# Nanobody mutations against an Hpt domain-containing protein

The target was an Hpt domain-containing protein from Gammaproteobacteria.

Target sequence: MTELSPRAQVLQAQLLRRYLDSIPEKLTQLADAWAVVQASAWSADSLARLKTPVHRLAGSAGSYGLEEVGLAARTLDASLKVSGPTPEQQDEIEQQLETLLCALAVAQKKT

Starting nanobody, numbered sequentially along the chain: EVQLVESGGGVVQPGGSLRLSCVASRIIDTLNVMAWYRQTPGNQRDWLATIMIDGRTYYADSVKGRFTVSRDNAKNTVYLQMNSLRPEDTALYYCRDLIDLYWGQGTLVTVSS

Predicted complex (target, then binder):
Amino acid sequence: MTELSPRAQVLQAQLLRRYLDSIPEKLTQLADAWAVVQASAWSADSLARLKTPVHRLAGSAGSYGLEEVGLAARTLDASLKVSGPTPEQQDEIEQQLETLLCALAVAQKKT
Amino acid sequence: EVQLVESGGGVVQPGGSLRLSCVASRIIDTLNVMAWYRQTPGNQRDWLATIMIDGRTYYADSVKGRFTVSRDNAKNTVYLQMNSLRPEDTALYYCRDLIDLYWGQGTLVTVSS
């Protein structure tokens, strides 16, 4: 009985489509921020720059049904709260970033 | 299916130069950020350089000033120019598409004294 109206269904699909269409830009933003982390030898400024787009994905992806993206983003977001990561933490962050990039690439291909 | 093929590896003396190529089987468009990595036996792959779609480049400290990444979109090719090579640069060199997350097969560089 609580089915969305046809107009609400169309709007929901349009919002999801725009979110999915933005994934290439999101991937590019993440790749750029990650390259700066690597090039700056993990400076605090570069980590803060990476955290911003990760945090946005952690807050948004689940509402669009992109649960793997959301989980990967939340996991990485939590790890980026630590400034000055140890070499072991750096390896973990790199693996978590790879997971997020993969989840975004998979979501993009399902469109 | 996308296929990345590295070439240009070989044996060179310390101080020498090599240019590696990475050719994609399809046209690289504005969405493909490309990177170079290398791997020595028993170790994980190390990041070396990234080239953004708009041409901006980033380098690891270990290769900055010696290695240059470039792209030729008309040839669907990314290059790694390696100068002032050292024995510790001996490795299997990989390119990667960071958007589609593909790896190439690798090309071997040996720097022997």

All structures and binding changes described here came from computer predictions, not laboratory measurements.

## 1. p.Tyr58Val

The CDR2 mutation p.Tyr58Val sent computed binding sharply down from the starting design. The binder's Tyr58 had hydrogen-bonded to target Asp32 and rested against Ala35, Val36 and Ala39, whereas the variant had no reliable placement. Valine is short and lacks a hydroxyl, so it probably could neither cover that helical surface nor bond to the aspartate.

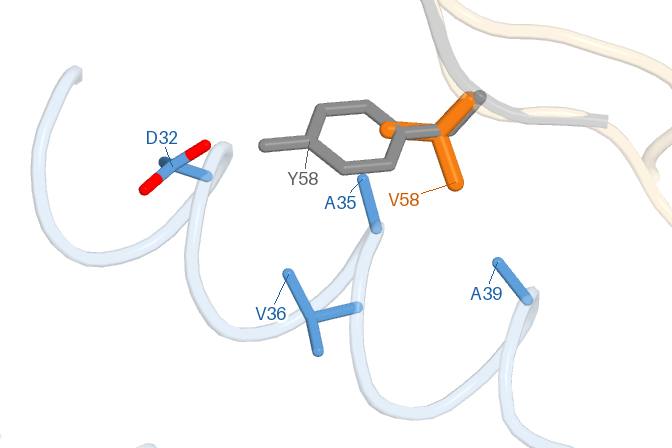
p.Tyr58Val overlaid on the earlier pose near target Asp32, Ala35, Val36 and Ala39, with the old side chain gray, the new one orange and target residues blue. In every panel, a dashed line is a polar contact in that particular model; the description keeps to bonds found in a majority of the models.

## 2. p.Tyr102Glu

Computed binding went down with p.Tyr102Glu in CDR3. The binder's Tyr102 had made no consistent target contact, yet with glutamate the complex became uncertain. No lost contact explained this, though the ring may have supported the loop.

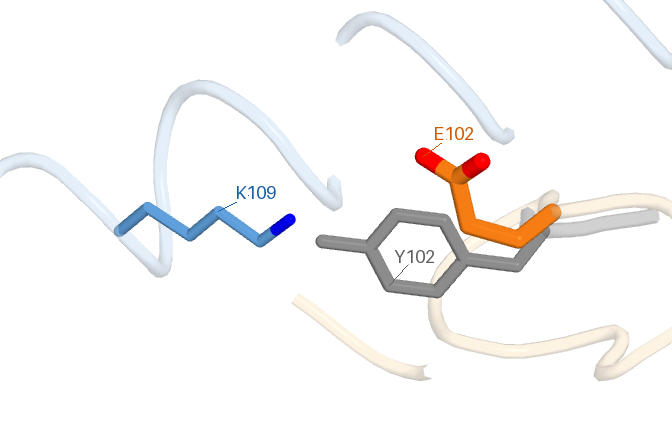
p.Tyr102Glu overlaid on the earlier pose, with target Lys109.

## 3. p.Leu31Glu

With p.Leu31Glu in CDR1, computed binding fell steeply. The binder's Leu31 had no lasting hold on the target, but the variant could not be placed with confidence. A hydrophobic residue here may anchor the loop, a role that a charged side chain would fill poorly.

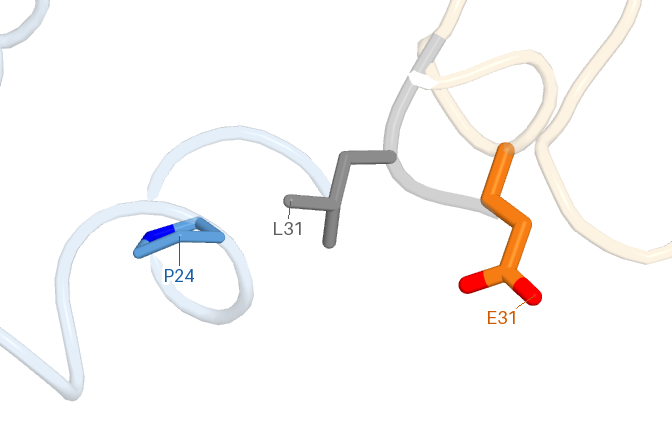
p.Leu31Glu, with target Pro24.

## 4. p.Thr50Phe

A large drop in computed binding followed p.Thr50Phe in CDR2. The binder's Thr50 had sat against target Ala35, and phenylalanine left no dependable pose. Alanine lets a partner come close to the helix backbone, so there was probably little room for a ring.

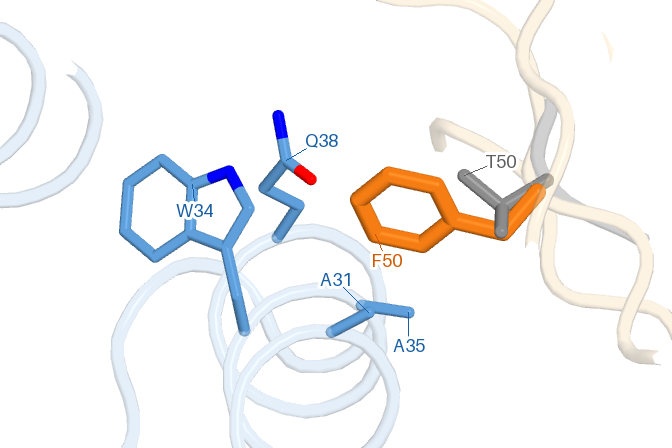
p.Thr50Phe overlaid on the earlier pose, with target Ala31, Trp34, Ala35 and Gln38.

## 5. p.Met52His

The CDR2 mutation p.Met52His took computed binding far down. The binder's Met52 had lain against target Asp32, while the histidine variant had no trustworthy placement. Histidine can pair with aspartate, but its rigid ring may have fitted less well than the flexible methionine.

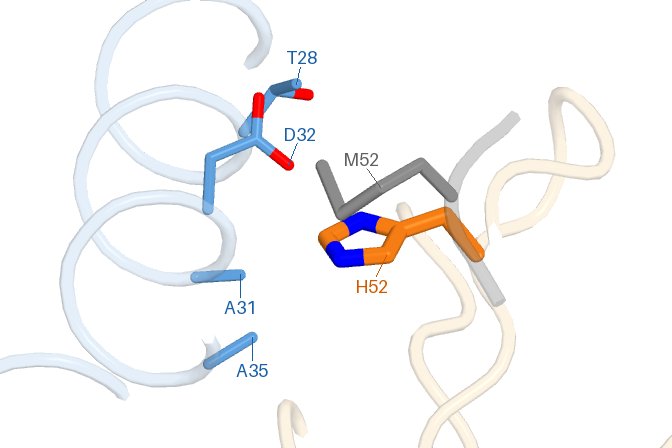
p.Met52His, with target Thr28, Ala31, Asp32 and Ala35.

## 6. p.Ile28Glu and p.Thr30Val

Together, p.Ile28Glu and p.Thr30Val in CDR1 raised computed binding, and this design became the running best. Neither binder position touched the target consistently before or after, so contacts did not explain the gain. An effect on loop shape was possible, but neither mutation could be credited alone.

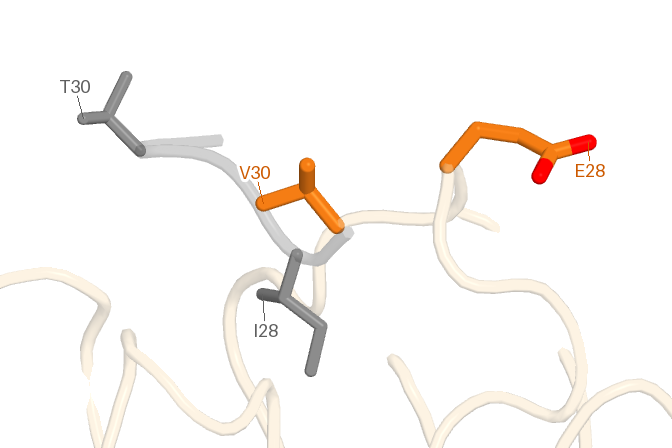
p.Ile28Glu and p.Thr30Val, with the old binder overlaid on the new pose and no target residue close enough to draw.

## 7. p.Ile53Ser

After p.Ile53Ser in CDR2, computed binding went down, and the running best stayed unchanged. The binder's Ile53 had grazed target Thr28, and the smaller serine did not maintain that contact. Even this light hydrophobic touch may have been useful.

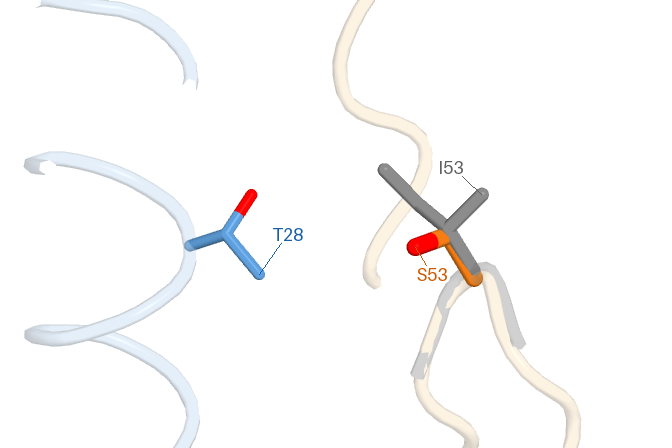
p.Ile53Ser, with target Thr28.

## 8. p.Asn32Pro and p.Leu98Gln

Combining p.Asn32Pro in CDR1 with p.Leu98Gln in CDR3 drove computed binding steeply down. The binder's Asn32 had made no regular contact and its Leu98 had only brushed target Leu101, yet the variant's position was unresolved. Proline restricts the backbone and could have distorted CDR1, though this trial did not separate the mutations.

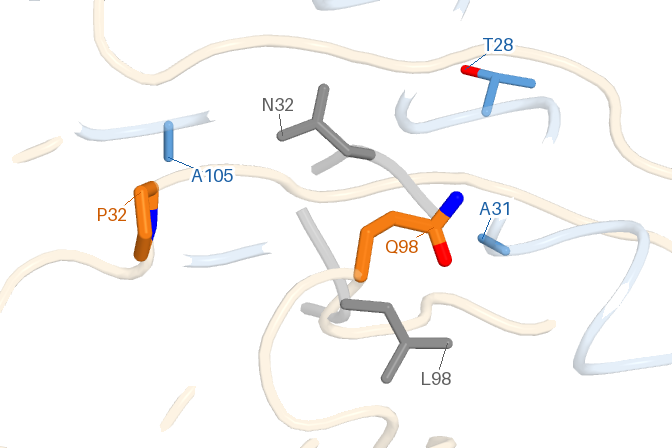
p.Asn32Pro and p.Leu98Gln, with target Thr28, Ala31 and Ala105.

## 9. p.Tyr58Leu and p.Leu101Phe

Computed binding dropped far below the running best with p.Tyr58Leu and the CDR3 mutation p.Leu101Phe. The binder's Leu101 had nestled against the target's own Leu101 and Cys102, and the variant had no credible pose. Leucine at 58 could not keep the hydrogen bond to target Asp32, and phenylalanine may have crowded the CDR3 contact. Either could have been responsible.

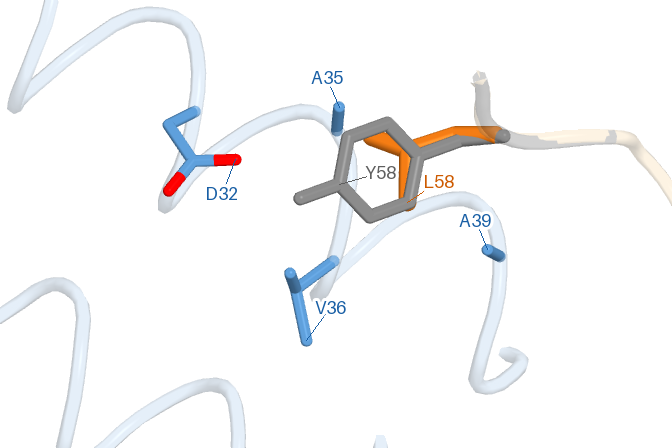
p.Tyr58Leu overlaid on the earlier pose, with target Asp32, Ala35, Val36 and Ala39.

## 10. p.Tyr58Met and p.Leu98Phe

The pair p.Tyr58Met and p.Leu98Phe also lowered computed binding greatly. Tyrosine's contacts around target Asp32 and leucine's light touch on target Leu101 gave way to an uncertain complex. Methionine offers length but neither ring nor hydroxyl, a plausible cause, although the added bulk at binder position 98 may have contributed.

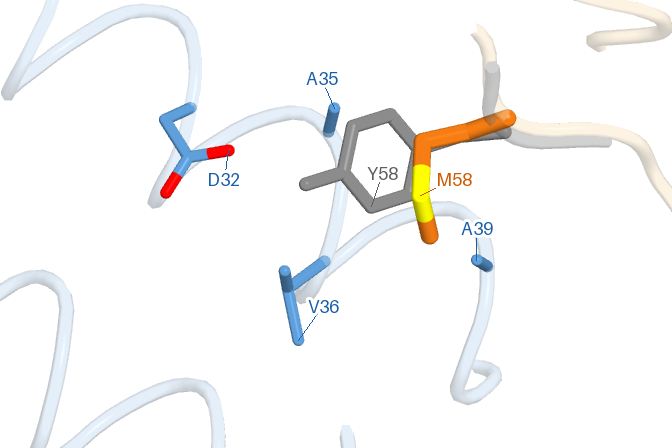
p.Tyr58Met, with target Asp32, Ala35, Val36 and Ala39.

## 11. p.Leu31Asn

Under p.Leu31Asn, computed binding went a long way down. No persistent target contact had been at stake, but the binder again lacked a reliable placement. Since neutral asparagine fared poorly just as glutamate had, losing the hydrophobic leucine seemed a likelier cause than charge.

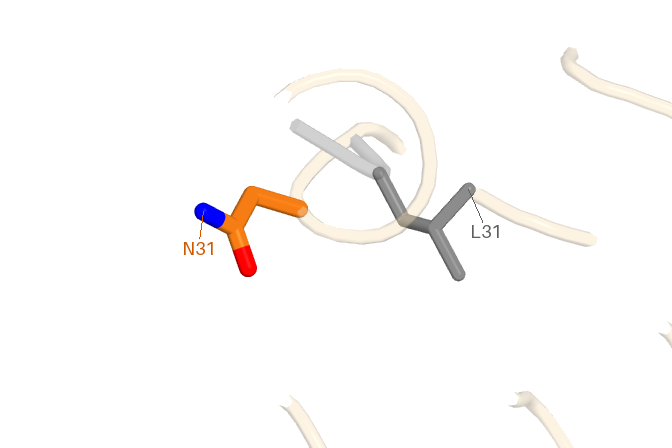
p.Leu31Asn, with no target residue close enough to draw.

## 12. p.Thr50Glu and p.Leu98Ile

Making both p.Thr50Glu and p.Leu98Ile cut computed binding severely. The old side chains had met target Ala35 and, faintly, Leu101; the new ones could not be positioned with any certainty. Glutamate put a longer, charged group opposite a small nonpolar residue and near target Asp32. That looked the harsher change, but isoleucine's share was unknown.

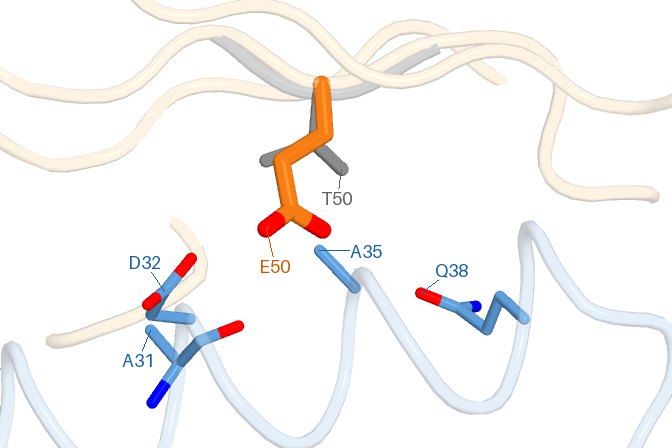
p.Thr50Glu overlaid on the earlier pose, with target Ala31, Asp32, Ala35 and Gln38.

## 13. p.Leu98Val

On its own, p.Leu98Val sent computed binding sharply up and gave a new running best. Valine kept the light contact with target Leu101 and also grazed Ala31. Elsewhere, the binder's framework Tyr37 gained a hydrogen bond to target Gln38, while binder Leu101 lost its contact with target Cys102. As valine itself touched so little, the gain may have come from a small shift in how the nanobody sat.

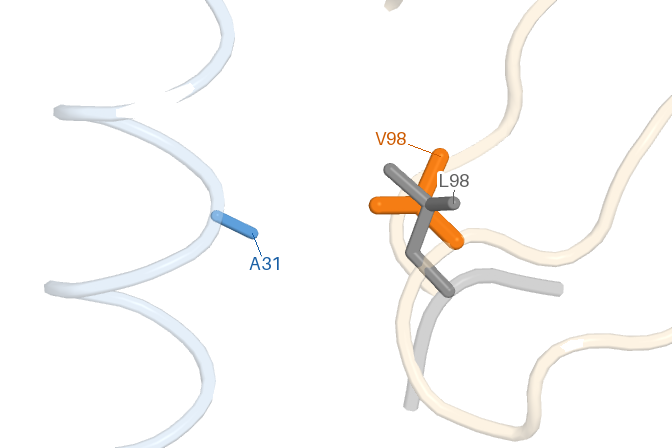
p.Leu98Val, with target Ala31.

## 14. p.Thr50Ile and p.Tyr58Phe

Computed binding went far down when p.Thr50Ile and p.Tyr58Phe were combined. Both binder positions had contacted target Ala35, and the variant had no convincing pose. Phenylalanine kept the ring but lacked the hydroxyl for bonding to target Asp32, while isoleucine was larger and less polar than threonine. The result suggested a demanding patch without showing which change mattered.

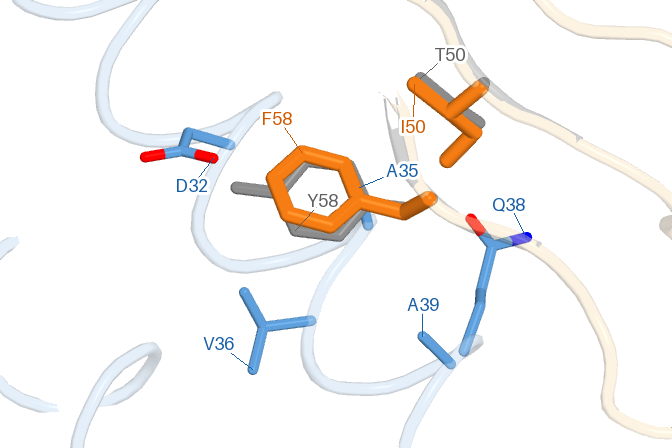
p.Thr50Ile and p.Tyr58Phe overlaid on the earlier pose, with target Asp32, Ala35, Val36, Gln38 and Ala39.

## 15. p.Leu101His

The mutation p.Leu101His brought computed binding down heavily. In the running best, binder Leu101 had leaned on target Glu98 and Leu101; with histidine, the arrangement was in doubt. A flat, polar ring probably matched that surface less well than an aliphatic side chain.

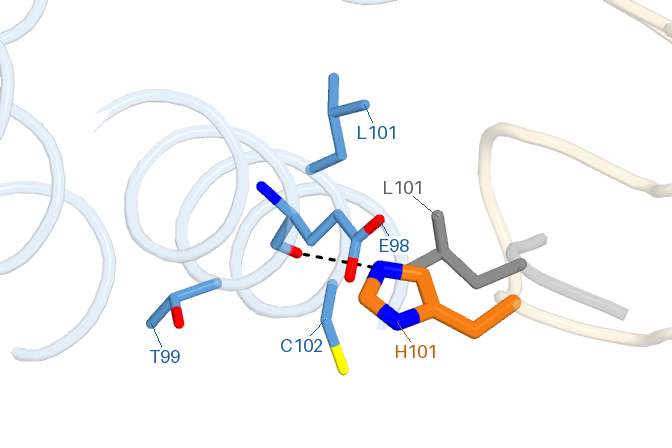
p.Leu101His, with target Glu98, Thr99, Leu101 and Cys102.

## 16. p.Val98Gln and p.Asp100Arg

With p.Val98Gln and p.Asp100Arg in CDR3, computed binding went up, making this the running best. Glutamine lightly touched target Trp34, Gln38 and Leu101, where valine had grazed Ala31 and Leu101. Binder position 100 made no sustained contact either way, and binder Leu101 lost its contact with target Leu101.

Glutamine's reach may have helped, as may a more positive loop facing a site bearing target Glu98, but neither mutation was isolated. Glutamine's acceptance here also cast suspicion on the proline in trial 8, although the surrounding sequence differed.

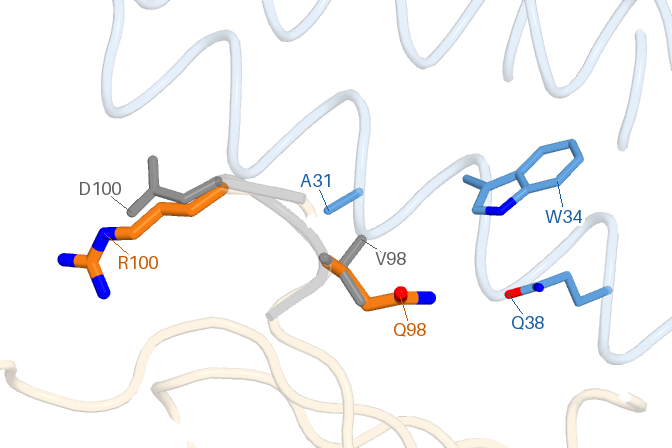
p.Val98Gln and p.Asp100Arg, with target Ala31, Trp34 and Gln38.

## The best design and what the target favored

The best design overall came from trial 16 and differed from the start by p.Ile28Glu, p.Thr30Val, p.Leu98Gln and p.Asp100Arg. Its computed binding was far higher, and its interface was predicted with confidence.

Final sequence: EVQLVESGGGVVQPGGSLRLSCVASRIEDVLNVMAWYRQTPGNQRDWLATIMIDGRTYYADSVKGRFTVSRDNAKNTVYLQMNSLRPEDTALYYCRDQIRLYWGQGTLVTVSS

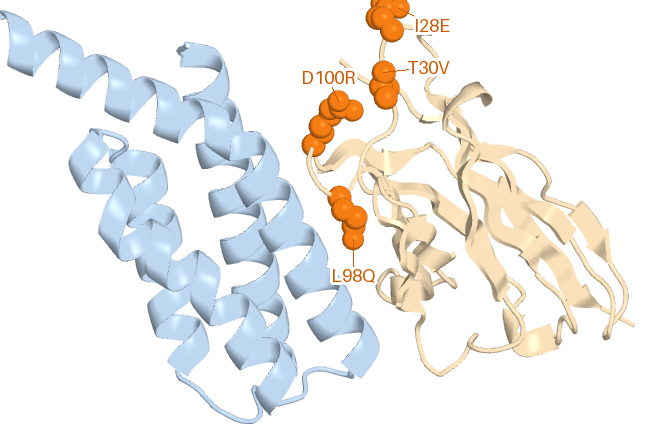
The whole final complex, with the target pale blue, the binder pale orange and side chains that differ from the start as orange spheres.

The predictions favored close packing along the target helix bearing Ala31, Ala35, Val36 and Ala39, supplied by binder Val33, Trp47, Thr50 and Tyr58. Polar partners flanked this surface. Target Asp32 formed a salt bridge with binder Arg56 and a hydrogen bond with Tyr58, and lay against Met52. Target Gln38 hydrogen-bonded to framework Tyr37 and Trp47. In CDR3, Arg96 formed a salt bridge with target Glu98, Leu101 rested on the same glutamate, and Ile99 met target Leu27. Of these binder positions, only 50, 52, 58 and 101 were varied.

The computed results favored keeping tyrosine at binder position 58, a small threonine at 50, a flexible methionine at 52 and aliphatic side chains at 53 and 101. Position 98 offered room for improvement, with valine alone or with glutamine alongside Arg100. The predictions argued against bulk opposite target Ala35, histidine at 52 or 101, and probably proline at 32. They also disfavored polar replacements for binder Leu31 and glutamate for Tyr102, even though neither original residue held the target directly.